# Fitting a helical minibinder to MinC

How can a helix cover greasy side chains on a protein's surface while satisfying the polar backbone that runs between them? This is the problem posed by a loop-rich site on the probable septum site-determining protein MinC from Aliivibrio salmonicida. All structures here are computed, and each effect reflects the scoring of a predicted interface, not a measurement.

Target sequence: MTKTADLKGSNFTLSVLHLPNDDITQALSMLEQKVAQAPSFFASAPVVINIENVSNEINFVDLKLGVERTGMIPVGITGCKDKEKQAQATSAGFAVMTSFTPQQVTQKANMQPTKVVRTPIRSGQQVYAKDADLVILNHVSPGAEVIADGSIHIHGTLRGRAIAGASGQKEAKIFCKNLQAELISIAGNYWLSDQINKEYWHQNVMVTMVEDHIKIDTLTL

Starting binder, 73 residues: SNAMLDQFLDFVRENPGLTEEQYAAVLKQFFRQGGQIPERLLRYELEQMGFDFEDFAADPEIRRGLEEAARNQ

The two are predicted to dock like this:
Amino acid sequence: MTKTADLKGSNFTLSVLHLPNDDITQALSMLEQKVAQAPSFFASAPVVINIENVSNEINFVDLKLGVERTGMIPVGITGCKDKEKQAQATSAGFAVMTSFTPQQVTQKANMQPTKVVRTPIRSGQQVYAKDADLVILNHVSPGAEVIADGSIHIHGTLRGRAIAGASGQKEAKIFCKNLQAELISIAGNYWLSDQINKEYWHQNVMVTMVEDHIKIDTLTL
Amino acid sequence: SNAMLDQFLDFVRENPGLTEEQYAAVLKQFFRQGGQIPERLLRYELEQMGFDFEDFAADPEIRRGLEEAARNQ
């Protein structure tokens, strides 16, 4: 018997509702739909709500009522370090579970969640998304490097280096709003800046690999 | 020992702020997942939380779980 990494026995687990963003109404609607698919399984079942991704103020009374309306029992809040939010949750009737982290069932695939970076990637910095796609919601400066085992999406100007499919995935893609790269690479194949046809400079592009050759397509979006 | 029981006990002991309703919901989930707890142990645990065992035993699902645990002892 083990308390962690138990591979053979049944584990005691609790359902966690992860709020992905500030749109709590949408999350409650999704929960209602999930419960409707298996009402007897979810009836009176406990649920812990993880609010780490909610930056706005939360109406905890409305959240509790919304979860209760589905027939589930809201037990607690996790993913919160803000003392004022914790006090508000407690006042609405939630336990605050800062020490509890339920074990998740291990996924069979080795895919990891998409890594999202919102800040500029500056010269000398490197960002790596292992076994995952990478989304950059900013610019990649000269001398910066962004690497992913999956695809890379740059919602900004790529001036540095982008390395997709780093583990060998040939289907990986690179997207950027403004191509000015020092290097682009997919699955080990690469072009340096002087190898990139100038017609693609400053363009919104998709970079792919077709039959072991890098291909660049200009996007009209 | 029973890994499921240990995990349940760790959780409730680490969260002394649980209300009776919340505790009951967690206990029912434990039973739904196949957990077994001796009645005498559950009485002790509820007393440590300041809860009345008879309020919990009135719930048919909790009673069923305790009866199943007794049969498998």
């Amino acid at each position: 018997m083990t308390k962690t990494a138990d591979l053979k026995g049944s584990n005691f687990t609790l359902s966690v509702l992860h709020l992905p963003n500030d749109d709590i109404t949408q999350a409650l609607s999704m929960l209602e739909q999930k419960v409707a698919q298996a009402p007897s399984f979810f009836a009176s079942a406990p649920v812990v709500i993880n609010i780490e991704n909610v930056s706005n103020e939360i109406n905890f009374v409305d959240l509790k009522l919304g979860v209760e309306r589905t027939g589930m029992i809201p037990v607690g809040i996790t993913g919160c370090k803000d003392k004022e939010k914790q006090a508000q949750a407690t006042s609405a009737g939630f336990a605050v579970m800062t020490s509890f982290t339920p074990q998740q069932v291990t996924q069979k695939a080795n895919m990891q969640p998409t890594k999202v970076v919102r800040t500029p990637i500056r010269s000398g910095q490197q960002v790596y998304a292992k076994d995952a796609d990478l989304v950059i919601l900013n610019h990649v400066s000269p001398g910066a490097e962004v690497i992913a085992d999956g695809s890379i999406h740059i919602h900004g100007t790529l001036r540095g280096r982008a390395i997709a499919g780093a583990s060998g995935q040939k289907e990986a893609k690179i997207f950027c709003k403004n191509l000015q790269a020092e290097l682009i690479s997919i699955a080990g194949n690469y072009w340096l800046s002087d190898q990139i046809n100038k017609e693609y400079w400053h363009q919104n592009v998709m970079v792919t690999m077709v039959e072991d050759h890098i291909k660049i397509d200009t996007l009209t979006l | 020992s029973n890994a499921m029981l240990d995990q349940f006990l760790d959780f409730v002991r680490e969260n002394p702020g649980l209300t009776e309703e919340q505790y009951a919901a967690v206990l029912k989930q434990f039973f739904r997942q196949g957990g077994q707890i001796p009645e005498r142990l559950l009485r002790y645990e509820l007393e440590q939380m300041g809860f009345d065992f008879e309020d919990f035993a009135a719930d048919p699902e909790i009673r069923r779980g305790l009866e199943e645990a007794a049969r498998n002892q």

At the outset, the binder's helix 1 lies against target Asn11, Phe12, Leu14, Met97 and Phe100. Helix 2 covers target Phe12 through Leu14, along with Pro46, Ile73 and Val75. Each trial changes the template, meaning the best design so far, and is compared with it.

## The two contact helices

Q: What does D10I+T19S+Q29F do, spanning helix 1, a loop and helix 2?

A: It is probably inferior by the score. Binder Asp10 and Thr19 have no steady contacts, whereas Gln29 rests against target Leu14 and Pro46. The variant cannot be placed reliably, so the new ring's fit is unknown.

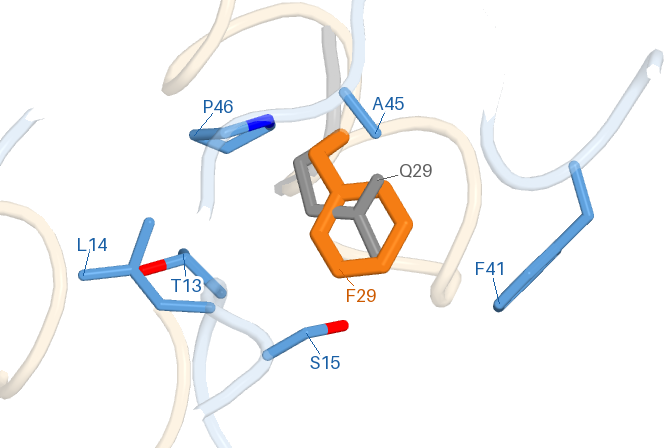
Q29F near target Leu14, Phe41 and Pro46, with the old side chain gray, the new one orange and target residues blue. In every panel, a dashed line is a polar contact in that particular model; the text counts only contacts that most of the models share.

Q: How does F11L+K28R fare, with one change in each contact helix?

A: It is predicted to stabilize the complex slightly and becomes the template. Binder Leu11 keeps the phenylalanine's contacts with target Leu14 and Phe100 but gives up Met97. Arg28 grazes target Ile73 as well as Ser44, which lysine already brushed. Either change could supply the gain.

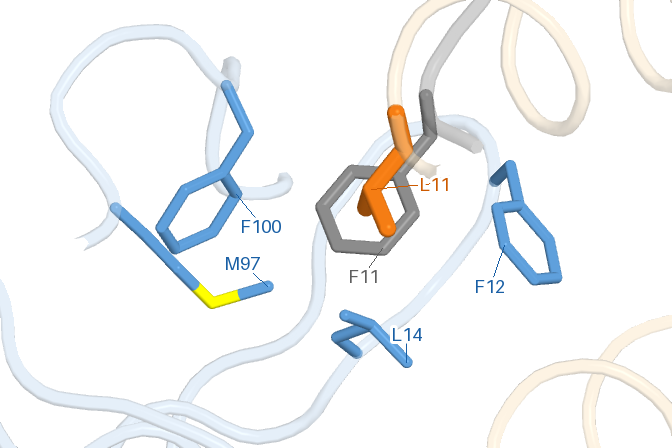
F11L beside target Leu14, Met97 and Phe100.

Q: What follows from L11T+A25M+V26F?

A: A large destabilization is predicted, with no dependable binding position. In the template, Leu11 meets target Leu14 and Phe100, Ala25 meets Pro46 and Ile73, and Val26 meets Phe12. Polar threonine may cover the first patch poorly, or the larger side chains may crowd helix 2.

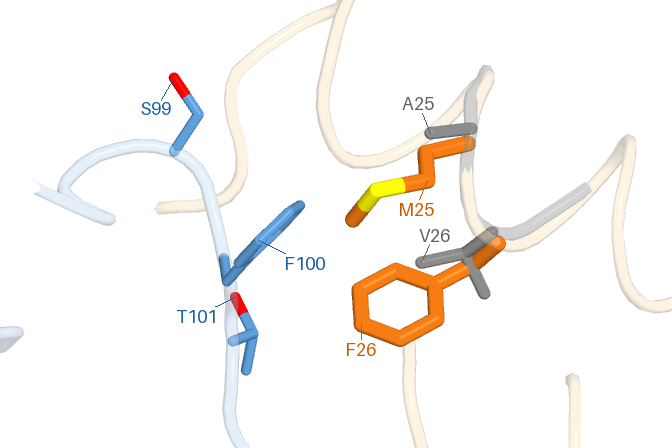
A25M+V26F overlaid on the old binder, with target Ser99, Phe100 and Thr101.

Q: And N15M+R28T, in the connecting loop and helix 2?

A: The pair is inferior by the score. Binder Met15 adds target Ala95 to the asparagine's Met97 contact, and the binder's N-terminus gains contacts too. However, Thr28 loses arginine's light touch on target Ser44 and Ile73, and binder Arg32 loses its hydrogen bond to the target Ala43 backbone. Those losses may outweigh the added packing.

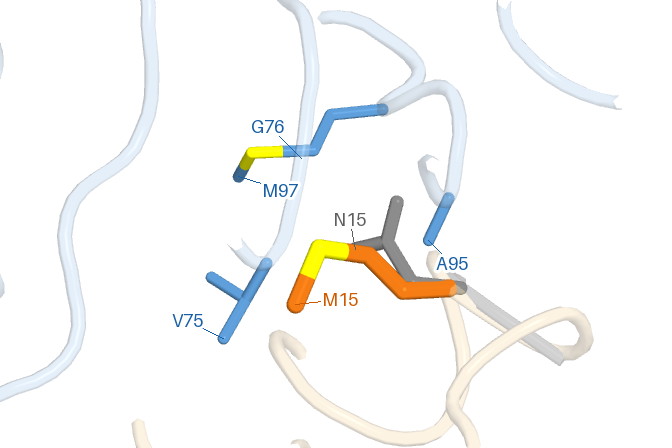
N15M in an overlay beside target Ala95 and Met97.

Q: What happens with Q7H+F30W?

A: It is predicted to destabilize the complex. Binder Gln7 hydrogen-bonds to the backbone of target Phe12, while His7 bonds to target Asn11 instead. Trp30 lies against target Phe12 as Phe30 did. The lost backbone bond is a plausible cost, despite new contacts from binder Met4 and Asn15, but the bulkier tryptophan may contribute.

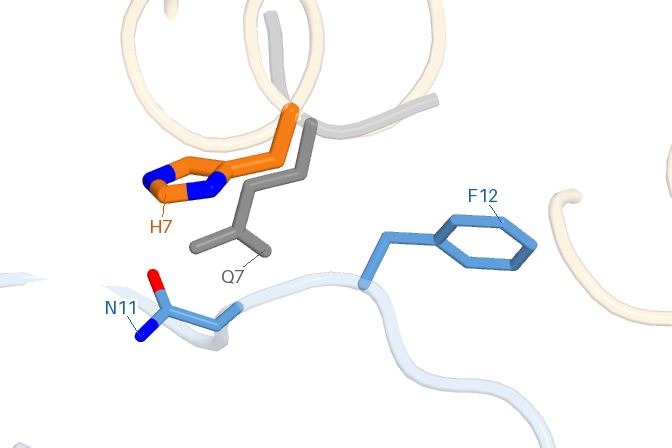
Q7H in an overlay beside target Asn11 and Phe12.

Q: Where does L11V+N15W+A25W leave the design?

A: Far inferior by the score, and without a reliable placement. Binder Ala25 fits against target Pro46 and Ile73 with only a methyl group, so an indole may find no room. The other changes may disturb binder Leu11's packing on target Leu14 and Phe100, and Asn15's on Met97.

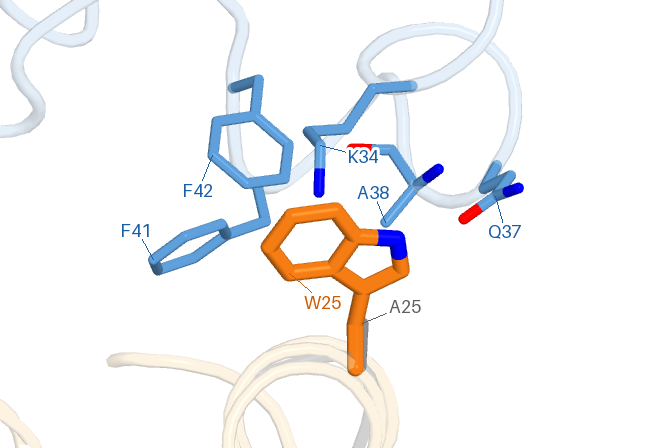
A25W in an overlay with target Gln37, Phe41 and Phe42.

Q: What about V26F+R28E, both on helix 2?

A: The prediction is a strongly destabilized complex of uncertain geometry. Binder Val26 touches target Phe12, and a rigid ring may not fit that space. Glutamate also reverses the binder's charge near target Ser44. The two effects cannot be separated.

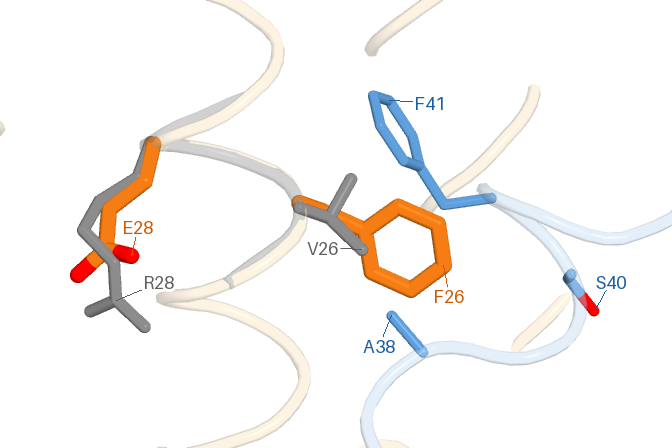
V26F+R28E in an overlay with target Ala38, Ser40 and Phe41.

Q: How does helix 1 respond to Q7N+L11M+E14Q?

A: The score is essentially unchanged, and the template stays. Binder Asn7 bonds to the backbone of target Gln103 in place of Phe12. Met11 keeps target Leu14 and trades Phe100 for Met97, while binder residue 14 grazes Phe100 instead of Ser99. The binder's N-terminus also reaches target Ser167, so gains and losses may cancel.

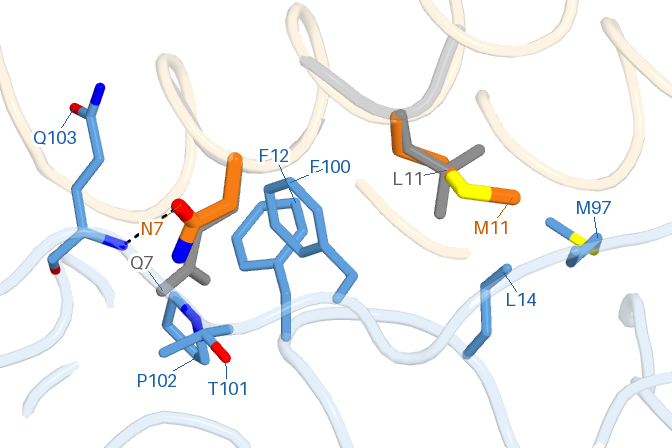
Q7N+L11M in an overlay with target Phe12, Leu14, Met97 and Gln103.

## The rim and the polar contacts

Q: What comes of R28K+E47D, which preserves both charges?

A: It is inferior by the score, and its placement is uncertain. Binder Arg28 only brushes target Ser44 and Ile73, and Glu47 on helix 3 has no steady partner. The contacts do not explain this result.

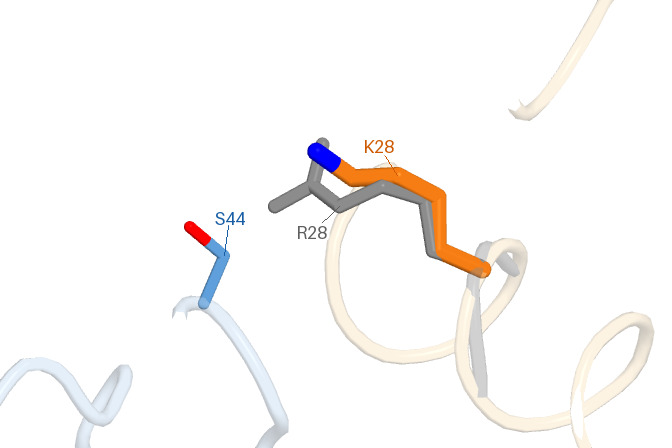
R28K in an overlay beside target Ser44.

Q: What is the effect of M4W+Q7M+Q33M?

A: It is predicted to destabilize the complex greatly, leaving no trustworthy arrangement. Binder Gln7 and Gln33 hydrogen-bond to the backbone of target Phe12 and Thr13, respectively, and methionine has no amide to do that job. Tryptophan also adds bulk where binder Met4 merely grazed Phe12.

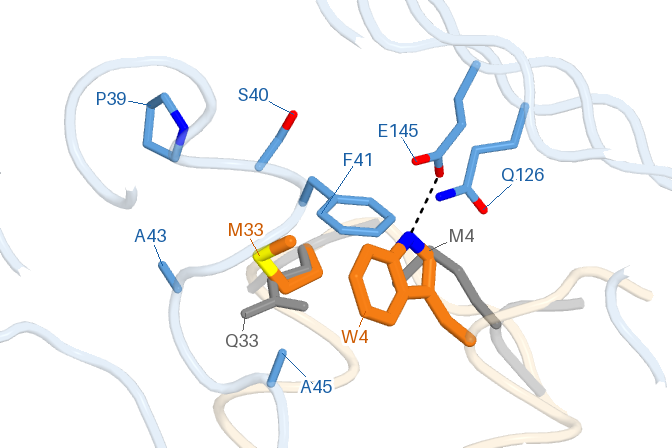
M4W+Q33M in an overlay with target Phe41, Ala43, Gln126 and Glu145.

Q: How does Q7M+N15F+Q29F compare?

A: By the score it is far inferior, and no clear binding mode emerges. Three binder amides become hydrophobic: Gln7 at target Asn11 and Phe12, Asn15 at Met97, and Gln29 at Pro46. Losing Gln7's backbone bond is again one possible cause.

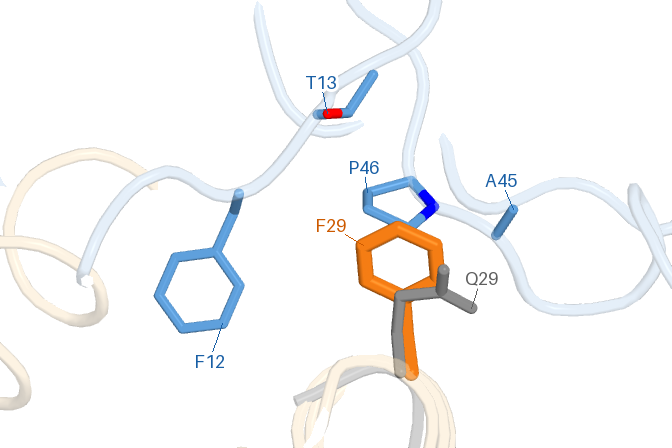
Q29F in an overlay with target Phe12, Ala45 and Pro46.

## Around target Phe12, Pro46 and Ile73

Q: What does V26L+Q29F do on helix 2?

A: It comes out about level and is not carried forward. Binder Leu26 contacts target Leu14 and Pro46 where valine met Phe12, and Phe29 adds target Phe41 and Ala45 to glutamine's Pro46. Binder Gln7 gains hydrogen bonds, but Gln33 loses its bond to the target Thr13 backbone, perhaps offsetting the gains.

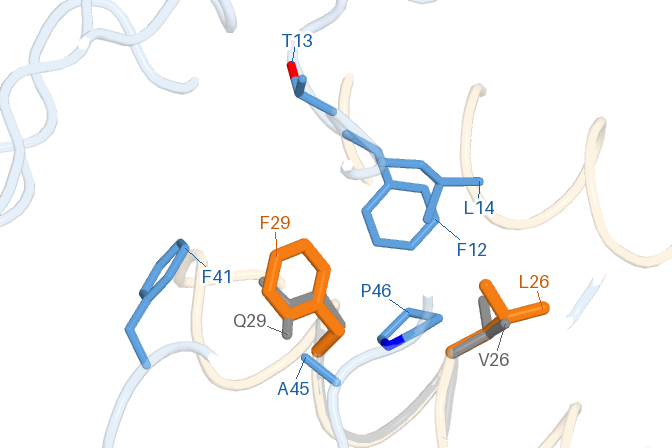
V26L+Q29F in an overlay with target Leu14, Phe41, Ala45 and Pro46.

Q: And M4A+E21K+D52E, spread over both contact helices and a loop?

A: This set is superior by the score and becomes the template. Binder Ala4 settles against target Asn11, whereas methionine only grazed Phe12. Lys21 packs against target Ile73, which glutamate hardly reached, possibly thanks to lysine's longer hydrocarbon stem. Binder residue 52 has no steady contact in either form. No single change can be credited.

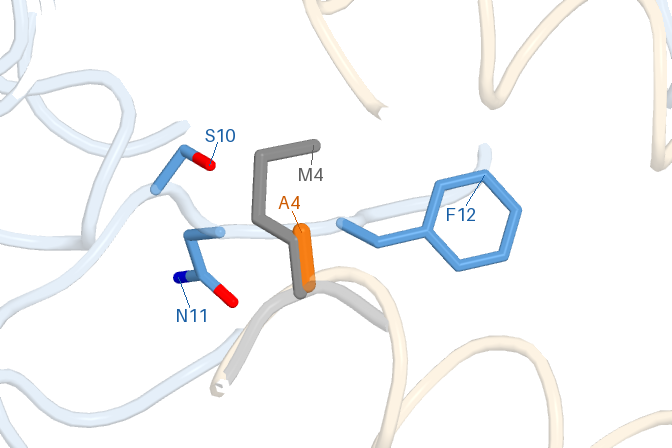
M4A in an overlay with target Ser10, Asn11 and Phe12.

Q: What results from V26L+Q29M?

A: It is predicted to stabilize the complex, and both changes join the template. Where binder Val26 touched only target Phe12, Leu26 also reaches Leu14, Pro46 and Val75. Met29 retains glutamine's contacts with target Phe12 and Pro46 and adds Ala45. Flexible methionine may fit beside leucine more easily than phenylalanine does, sparing binder Gln33's backbone bond, although the two trials use different templates.

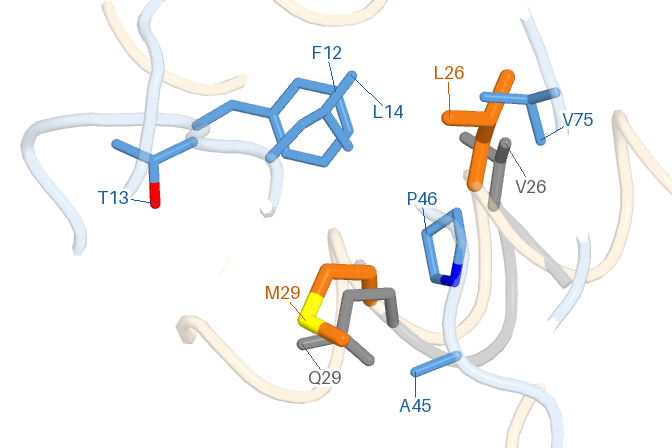
V26L+Q29M among target Phe12, Leu14, Ala45, Pro46 and Val75.

Q: How does Q7S+F8I+L11M play out on helix 1?

A: It is far inferior by the score. The binder shifts, and its short Ser7 bonds to the target Lys8 backbone instead of Asn11 and Phe12. Ile8 still meets target Phe12, and Met11 adds Ala95 to Met97. Despite new N-terminal contacts, binder Leu26 and Phe30 lose target Phe12, and Met29 loses Ala45. Changes on one helix can apparently unseat the other.

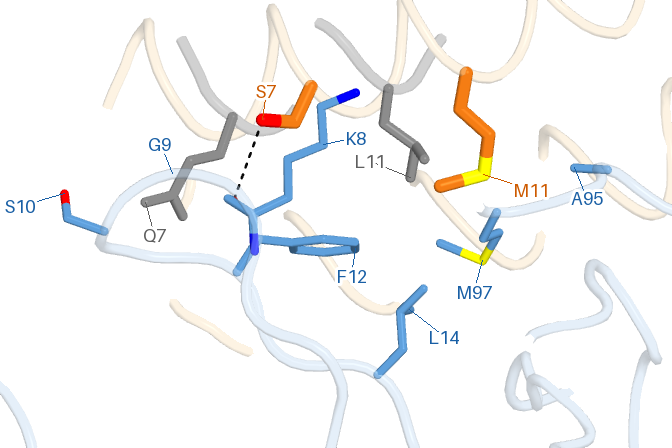
Q7S+L11M near target Lys8, Phe12, Ala95 and Met97.

Q: What should we expect from A4I+Q7H+A25M?

A: Strong destabilization is predicted, with the binder's position unresolved. The changes enlarge binder Ala4, at target Asn11, and Ala25, at Pro46 and Ile73, and replace the Gln7 amide that bonds to target Asn11 and Phe12. Crowding and lost hydrogen bonds are both plausible.

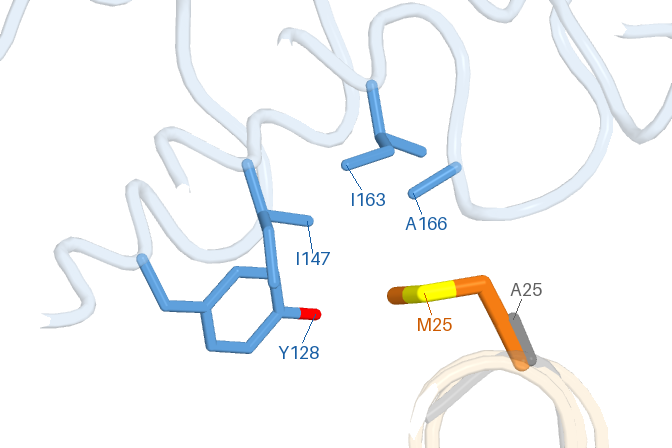
A25M in an overlay with target Tyr128, Ile147 and Ile163.

Q: How does helix 2 take A25M+Q33F?

A: The variant is far inferior by the score and has no credible placement. Phenylalanine cannot reproduce binder Gln33's hydrogen bonds to the side chain and backbone of target Thr13. Methionine may also overfill binder Ala25's space at target Pro46 and Ile73.

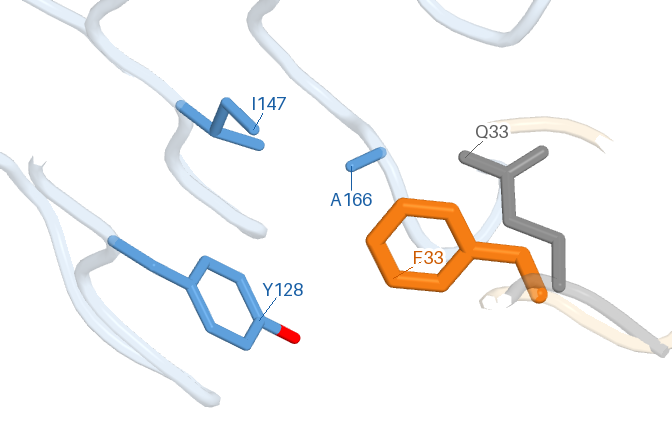
Q33F in an overlay with target Tyr128, Ile147 and Ala166.

## The whole interface

The best design carries M4A+F11L+E21K+V26L+K28R+Q29M+D52E. It is far superior to the start by the score, and its interface is predicted with confidence.

Final sequence: SNAALDQFLDLVRENPGLTEKQYAALLRMFFRQGGQIPERLLRYELEQMGFEFEDFAADPEIRRGLEEAARNQ

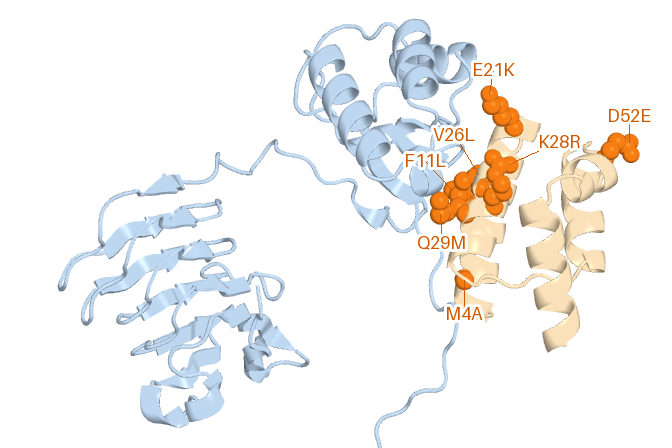
The final complex, with the target pale blue, the binder pale orange and side chains that differ from the start as orange spheres.

The predictions favor hydrophobic cover for target Phe12 and Pro46. Binder Phe8 and Phe30 contact Phe12, Ala25 contacts Pro46, and the aliphatic Leu26 and Met29 span both. Binder Leu11 extends this cover to target Met97.

They also favor side chains that hydrogen-bond to the target's backbone: binder Gln7 to Phe12, Gln33 to Thr13, Gln22 to Pro74 and Gly93, Arg28 to Ser44, and Arg32 to Phe41. At the edges, small Ala4 and long Lys21 belong to a favored set of changes.

The predictions argue against bulk at binder position 25, phenylalanine at 26, threonine or valine at 11, hydrophobic replacements for Gln7 or Gln33, and giving up Arg28. Each of these appears only alongside other changes, so the warnings are inferences. Overall, the favored binder extends its nonpolar packing while keeping its hydrogen bonds to the target's backbone.